User: What chemical problem does this site on the HTH hxlR-type domain-containing protein from Amycolatopsis pose for a nanobody?

Target: MSYQKTFESAVEMLRGRWMIVVLAALSTEDQLQYREIRDRVNEGEVRPGNGDDISPLSDQSLTKTLKRAQDHGLVRLHADEGHFKPTWYELTRKGAEALRAVRPLIEWMHRYETAPNQ

Starting nanobody: QVQLQESGGGLVQAGGSLRLSCTTSGRTSEIRVVSWFRQAPGEEREFVGAINVRLGFAYYADSVKGRFTISRDNAKNTFYLQMNSLKTEDTAVYYCAARSSPRSTPRDYKDYWGQGTQVTVSS

Structure prediction before any mutation:
Amino acid sequence: MSYQKTFESAVEMLRGRWMIVVLAALSTEDQLQYREIRDRVNEGEVRPGNGDDISPLSDQSLTKTLKRAQDHGLVRLHADEGHFKPTWYELTRKGAEALRAVRPLIEWMHRYETAPNQ
Amino acid sequence: QVQLQESGGGLVQAGGSLRLSCTTSGRTSEIRVVSWFRQAPGEEREFVGAINVRLGFAYYADSVKGRFTISRDNAKNTFYLQMNSLKTEDTAVYYCAARSSPRSTPRDYKDYWGQGTQVTVSS
């Protein structure tokens, strides 16, 4: 497998407006319900985009993002014992390692967003 | 149940460093999150930081970001709060707390608190 193909796979796994911020929300507590993830992202703890005018994470986007995260083994769906208990999500070890791996890249980008550029 | 004991508090000069320990015992396998709080005289208890025990991710209050670090002892049930670049405003009683839940009912959280350890930062 070439270096290029490995890089492309990592980018495809982590791409999208919401993937990284959803993983970050899951890293702060052991387990979160669907609405807790949505609320953390939308209340400004973690936000994508440039500047202050950001569209909120919709249920459609969250559902799609969580499915992709689960399909890639980054997130695990967990259900309580018993009847119609709510489901919750947790970050897997793979998901945690992926989030750690991108942190330096995010910090590098942040440095260039605060510089007058040119 | 879970028991917590803080240690490592004391007197330190501003700009200095101090490391607090939180030793856990009892049903420690059920601990999900370990948190540090602090309380200065006449003030409400203030969140300092927390660590997700399973994943090792930590997060912090803005007032301490970049100066404080939470970590865990691999061989023991001990959590640390490393405090660097201390300021007189950091003077407080520091508490560790644990949020635990059984594996069979993981949203049935119970919170446990230590007795606190005094940190005094002199100018």
């Amino acid at each position: 497998m070439s270096y290029q193909k490995t890089f492309e796979s990592a980018v495809e796994m982590l791409r999208g407006r919401w993937m990284i911020v959803v993983l970050a929300a899951l890293s702060t507590e052991d387990q979160l319900q669907y609405r807790e993830i949505r609320d953390r992202v939308n209340e400004g703890e973690v936000r994508p985009g440039n500047g202050d005018d950001i569209s909120p994470l919709s249920d459609q986007s969250l559902t799609k993002t969580l499915k992709r995260a689960q399909d890639h083994g980054l997130v695990r769906l967990h259900a309580d014992e018993g009847h119609f208990k709510p489901t919750w999500y947790e970050l897997t070890r793979k998901g945690a390692e992926a989030l750690r791996a991108v942190r330096p890249l995010i910090e590098w980008m942040h440095r260039y967003e605060t510089a007058p550029n040119q | 149940q879970v028991q917590l004991q803080e240690s490592g508090g004391g007197l330190v000069q501003a700009g200095g460093s101090l490391r607090l320990s939180c030793t856990t015992s009892g049903r420690t396998s059920e601990i999900r999150v370990v948190s540090w709080f602090r309380q200065a005289p006449g003030e409400e208890r203030e969140f300092v930081g927390a660590i997700n025990v399973r994943l090792g991710f930590a997060y912090y209050a803005d007032s301490v970001k970049g100066r404080f670090t939470i970590s865990r002892d691999n061989a023991k049930n001990t959590f640390y709060l490393q405090m660097n670049s201390l300021k007189t405003e950091d003077t407080a009683v520091y508490y560790c707390a644990a949020r635990s839940s059984p594996r069979s009912t993981p949203r049935d959280y119970k919170d446990y608190w230590g007795q606190g350890t005094q940190v005094t930062v002199s100018s």

Model: An acidic loop lies beside helices that mix arginines with nonpolar side chains, so a binder must accommodate both charges and a greasy surface. All structures and binding effects here are computed rather than measured. Numbering is sequential along each chain, without an antibody scheme.

User: Does changing binder arginine 54 to methionine give the target a stronger partner?

Model: No, a weaker one is predicted. This removes a positive charge from CDR2, but neither design has a reliable pose to explain the loss.

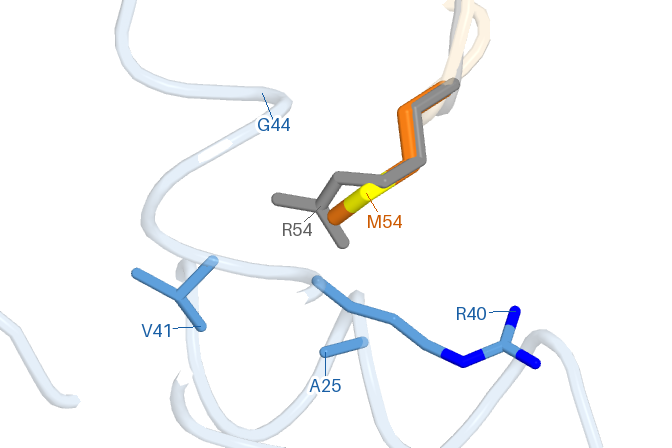
Arginine 54 to methionine, old side chain gray and new orange, with target Ala25, Arg40 and Val41 in blue. Here and below, any dashes link polar atoms that lie close in one sampled model; the text counts only contacts that most of the models share.

User: Does the arginine 54 to tyrosine variant hold on as well as the start?

Model: No, it is predicted to hold less well. An aromatic ring replaces the charge, and the binder's placement stays uncertain.

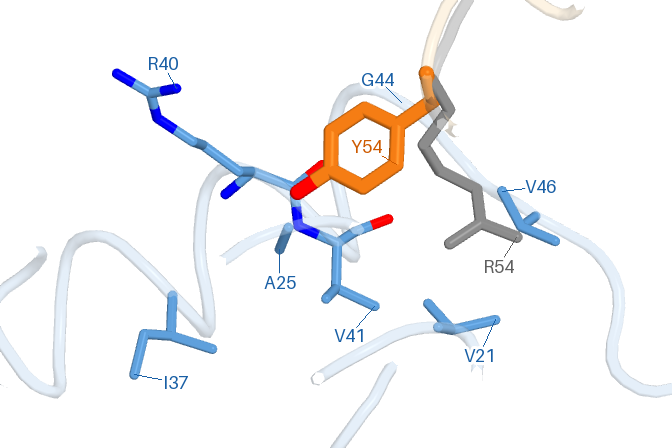
Arginine 54 to tyrosine, with target Val21, Ile37 and Arg40.

User: Can I order arginine 54 to aspartate with phenylalanine 57 to tyrosine without losing binding?

Model: No, predicted binding drops. CDR2 has a charge reversed and a hydroxyl added, and their effects cannot be separated.

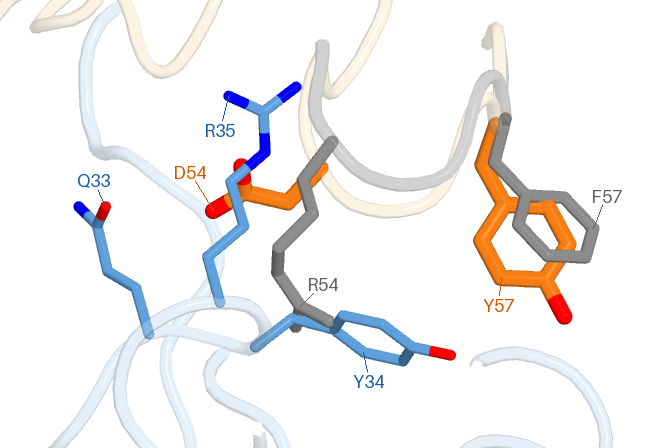
Arginine 54 to aspartate and phenylalanine 57 to tyrosine, with target Gln33, Tyr34 and Arg35.

User: Is phenylalanine 57 to arginine a gain-of-binding replacement?

Model: No, it loses binding in the model. A nonpolar ring gives way to a cation, with no trustworthy contacts to interpret.

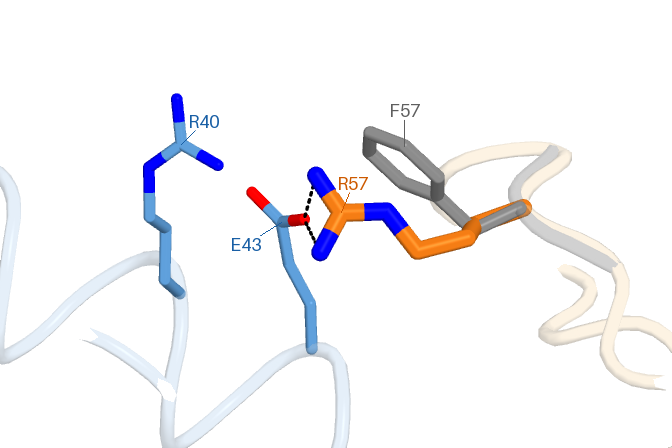
Phenylalanine 57 to arginine, with target Arg40 and Glu43.

User: How does binding shift with tyrosine 59 to phenylalanine plus arginine 107 to lysine?

Model: Predicted binding hardly shifts. These conservative replacements preserve a ring in CDR2 and a charge in CDR3. The pose is still unresolved, and the start remains the current lead.

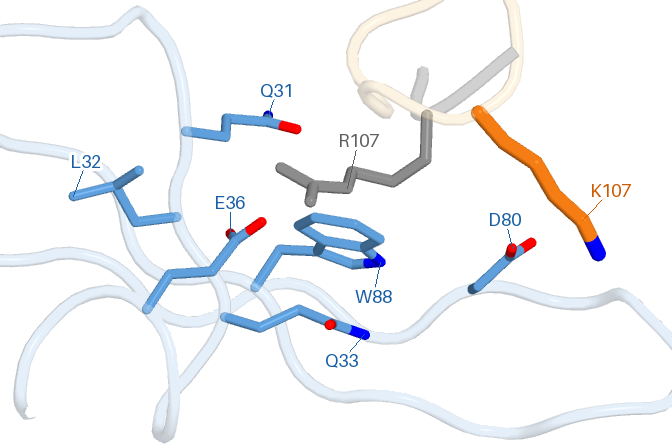
Arginine 107 to lysine, with target Gln31, Glu36 and Trp88.

User: What happens if I change phenylalanine 57 to proline?

Model: Computed binding decreases. Proline removes the aromatic ring and constrains the backbone, either of which might matter.

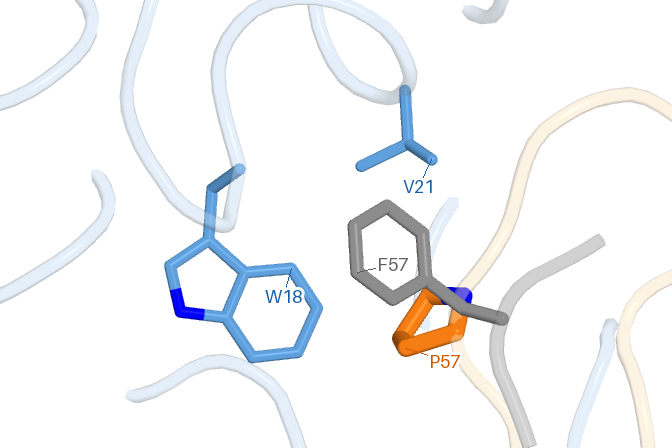
Phenylalanine 57 to proline, with target Trp18 and Val21.

User: Does phenylalanine 57 to glutamate make a stronger partner?

Model: No, a weaker one in the model. No dependable pose emerges, but losses with both charges suggest that this position prefers a nonpolar side chain.

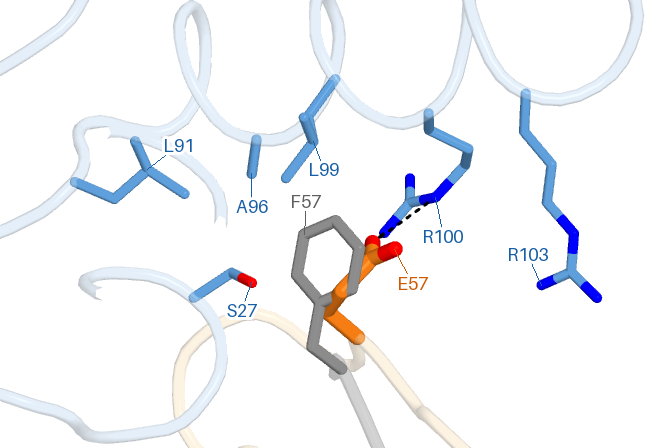
Phenylalanine 57 to glutamate, with target Ala96, Leu99 and Arg100.

User: Does the leucine 55 to arginine variant keep its hold?

Model: No, its predicted hold weakens. A hydrophobic CDR2 residue becomes charged, though the structure is too uncertain to show why that hurts.

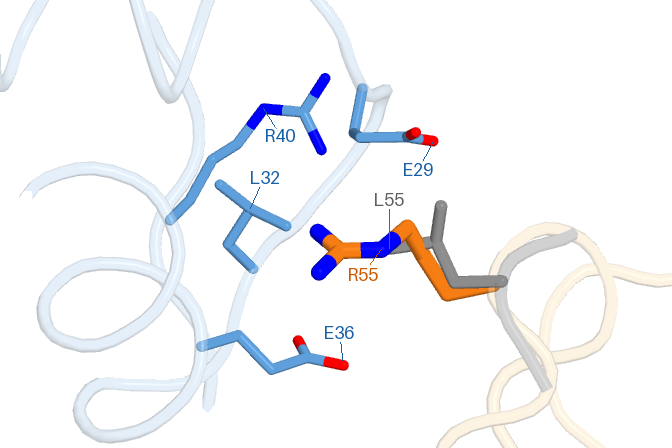
Leucine 55 to arginine, with target Glu29, Leu32 and Glu36.

User: Can I order arginine 54 to serine without sacrificing binding?

Model: No, binding is expected to drop. Serine gives up both reach and charge, again without a settled pose. The start is still the current lead.

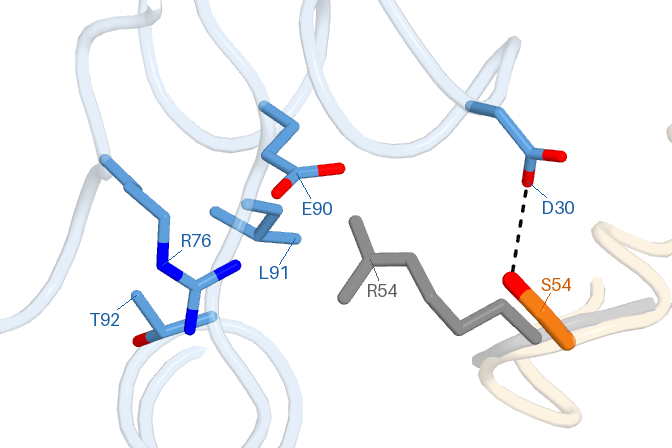
Arginine 54 to serine, with target Asp30, Arg76 and Glu90.

User: Should valine 33 to lysine count as a gain-of-binding replacement?

Model: Yes, it gains predicted binding and becomes the current lead. The binder now has a credible pose, in which Lys33 of CDR1 lies against target Glu29 and forms a salt bridge with it. Valine is short and uncharged, so lysine plausibly supplies an anchor on the acidic loop.

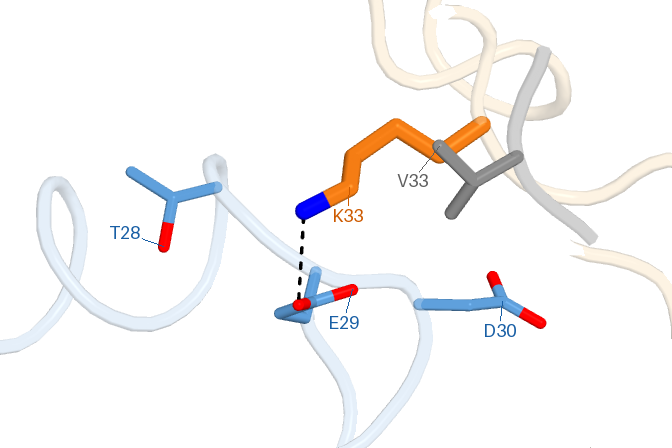
Valine 33 to lysine, with target Thr28, Glu29 and Asp30.

User: With Lys33 carried forward, how does phenylalanine 57 to tryptophan shift binding?

Model: It shifts downward in the prediction. Binder Phe57 nestles against target Ser27, Ala96, Leu99, Arg100 and Arg103, whereas tryptophan loses Ser27 and Ala96. Hydrogen bonds form elsewhere to target Thr28 and Arg103, but binder Arg32 and Lys33 lose their packing on the acidic loop, and binder Asn52 loses its bond to the target's Ser27 backbone. The larger ring probably fits poorly.

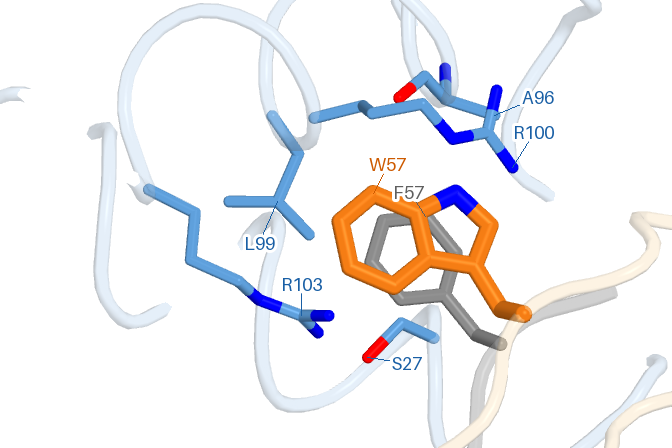
Phenylalanine 57 to tryptophan, with target Ser27, Ala96, Leu99, Arg100 and Arg103.

User: What happens if I combine arginine 54 to tryptophan with phenylalanine 57 to tyrosine?

Model: Predicted binding decreases sharply. In the current lead, Arg54 forms salt bridges with target Asp30 and Glu90 and a hydrogen bond to the target's Leu91 backbone. Tryptophan cannot make those bridges, and tyrosine adds a hydroxyl to a closely packed ring. Either could be responsible, and the variant cannot be placed reliably.

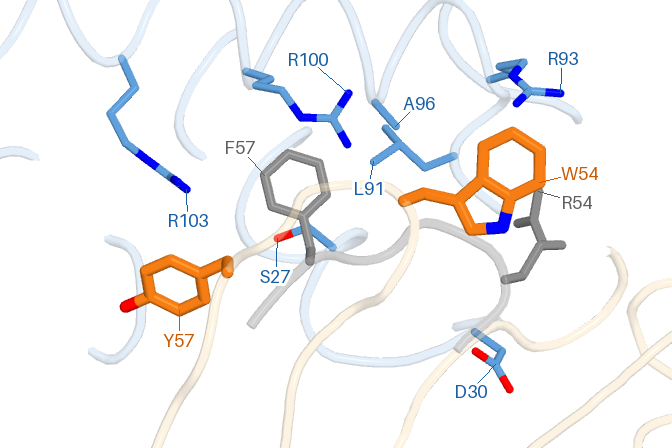
Arginine 54 to tryptophan and phenylalanine 57 to tyrosine, with target Asp30, Leu91 and Ala96.

User: Does leucine 55 to tryptophan give the target a stronger partner?

Model: Yes, a stronger one is predicted, and it becomes the current lead. Leucine touches target Leu91 and Ala96. Tryptophan keeps both, reaches Thr92 and Arg93, and preserves the backbone hydrogen bond to target Arg100. Its broad ring probably helps by covering more of the helix's start. Meanwhile, binder Asn52 trades bonds to the target's Ser27 and Glu29 backbone for one to Asp30, which loses its salt bridge with binder Arg54.

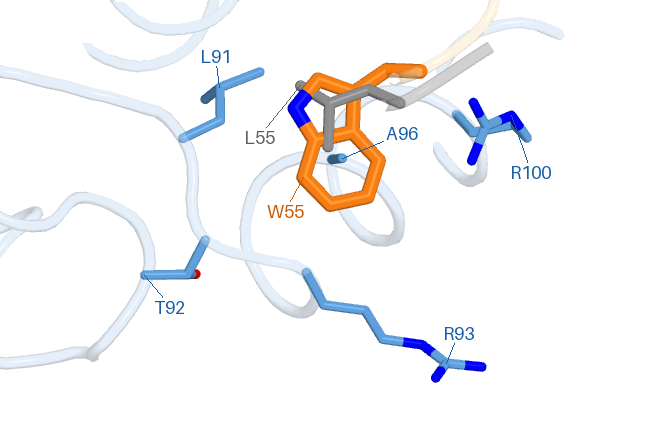
Leucine 55 to tryptophan, with target Leu91, Thr92, Arg93 and Ala96.

User: Does that lead hold on as well with arginine 54 to lysine and lysine 110 to tyrosine?

Model: Yes, even better in the model, so both join the current lead. Binder position 54 loses its salt bridge with target Glu90 and stays near the like-charged target Arg76. Position 110, in CDR3, makes no lasting target contact before or after, so local contacts do not explain the gain.

The pose does shift: binder Lys33 hydrogen-bonds to the target's Thr28 backbone, binder Pro102 meets target Asp30, and binder Arg103 hydrogen-bonds to target Gln31. These may help, but this trial isolates neither replacement.

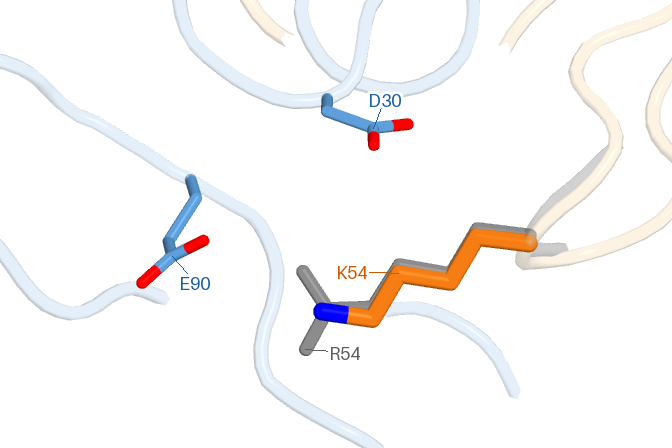
Arginine 54 to lysine, with target Asp30 and Glu90.

User: Can I order tryptophan 55 to glutamine without losing binding?

Model: No, binding is expected to fall. The backbone hydrogen bond to target Arg100 survives, but packing against Thr92, Arg93 and Ala96 disappears. A new bond from binder Asn52 to the target's Glu29 backbone apparently cannot compensate, so Trp55 stays.

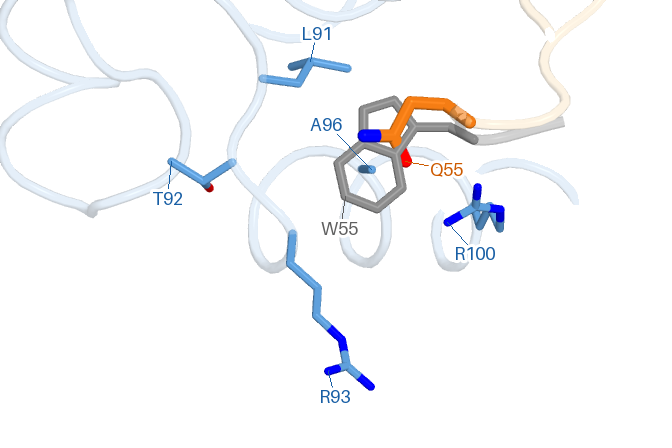
Tryptophan 55 to glutamine, with target Thr92, Arg93, Ala96 and Arg100.

User: Is lysine 54 to asparagine with phenylalanine 57 to glutamine a gain-of-binding variant?

Model: No, it suffers a large predicted loss and has no convincing pose. Asparagine removes the like charge near target Arg76, while glutamine removes the ring resting on target Ala96, Leu99 and their neighbors. Lost packing would fit the other trials at 57, though both replacements may contribute.

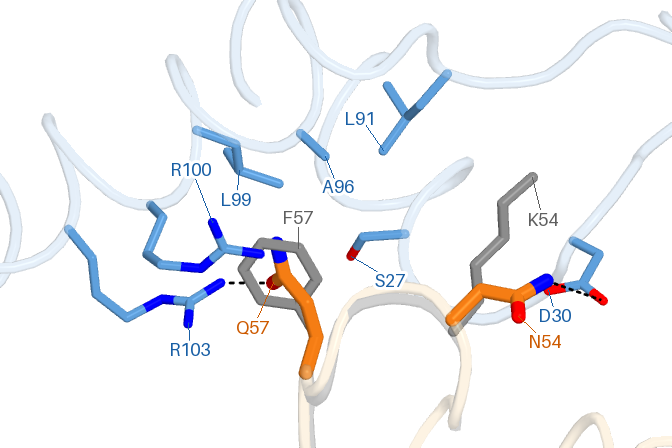
Lysine 54 to asparagine and phenylalanine 57 to glutamine, with target Asp30, Ala96 and Leu99.

User: Which design ranks highest overall?

Model: The one carrying Lys33, Lys54, Trp55 and Tyr110. Its predicted binding is far better than the start's, with moderate confidence in the interface.

Its sequence is: QVQLQESGGGLVQAGGSLRLSCTTSGRTSEIRKVSWFRQAPGEEREFVGAINVKWGFAYYADSVKGRFTISRDNAKNTFYLQMNSLKTEDTAVYYCAARSSPRSTPRDYYDYWGQGTQVTVSS

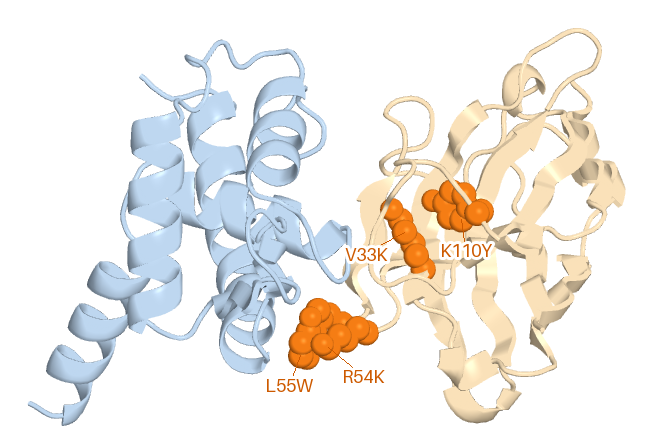
The final complex, target pale blue and binder pale orange, with side chains that differ from the start as orange spheres.

User: What does this target want from a binder?

Model: The predictions favor long cations facing its acidic loop, notably Lys33 against target Glu29. Binder Arg32, Arg99, Arg103 and Arg107 also form salt bridges with target Asp30, Glu29, Asp80 and Glu43, respectively, though no trial isolates their value.

Around target Ala96, the predictions favor aromatic rings of particular sizes: tryptophan at binder position 55 and phenylalanine at 57. They argue against arginine or glutamine at 55, and against charge, proline or the bulkier tryptophan at 57. At 54 they favor keeping a positive side chain, either arginine or, alongside Tyr110, lysine, and avoiding methionine, tyrosine and serine.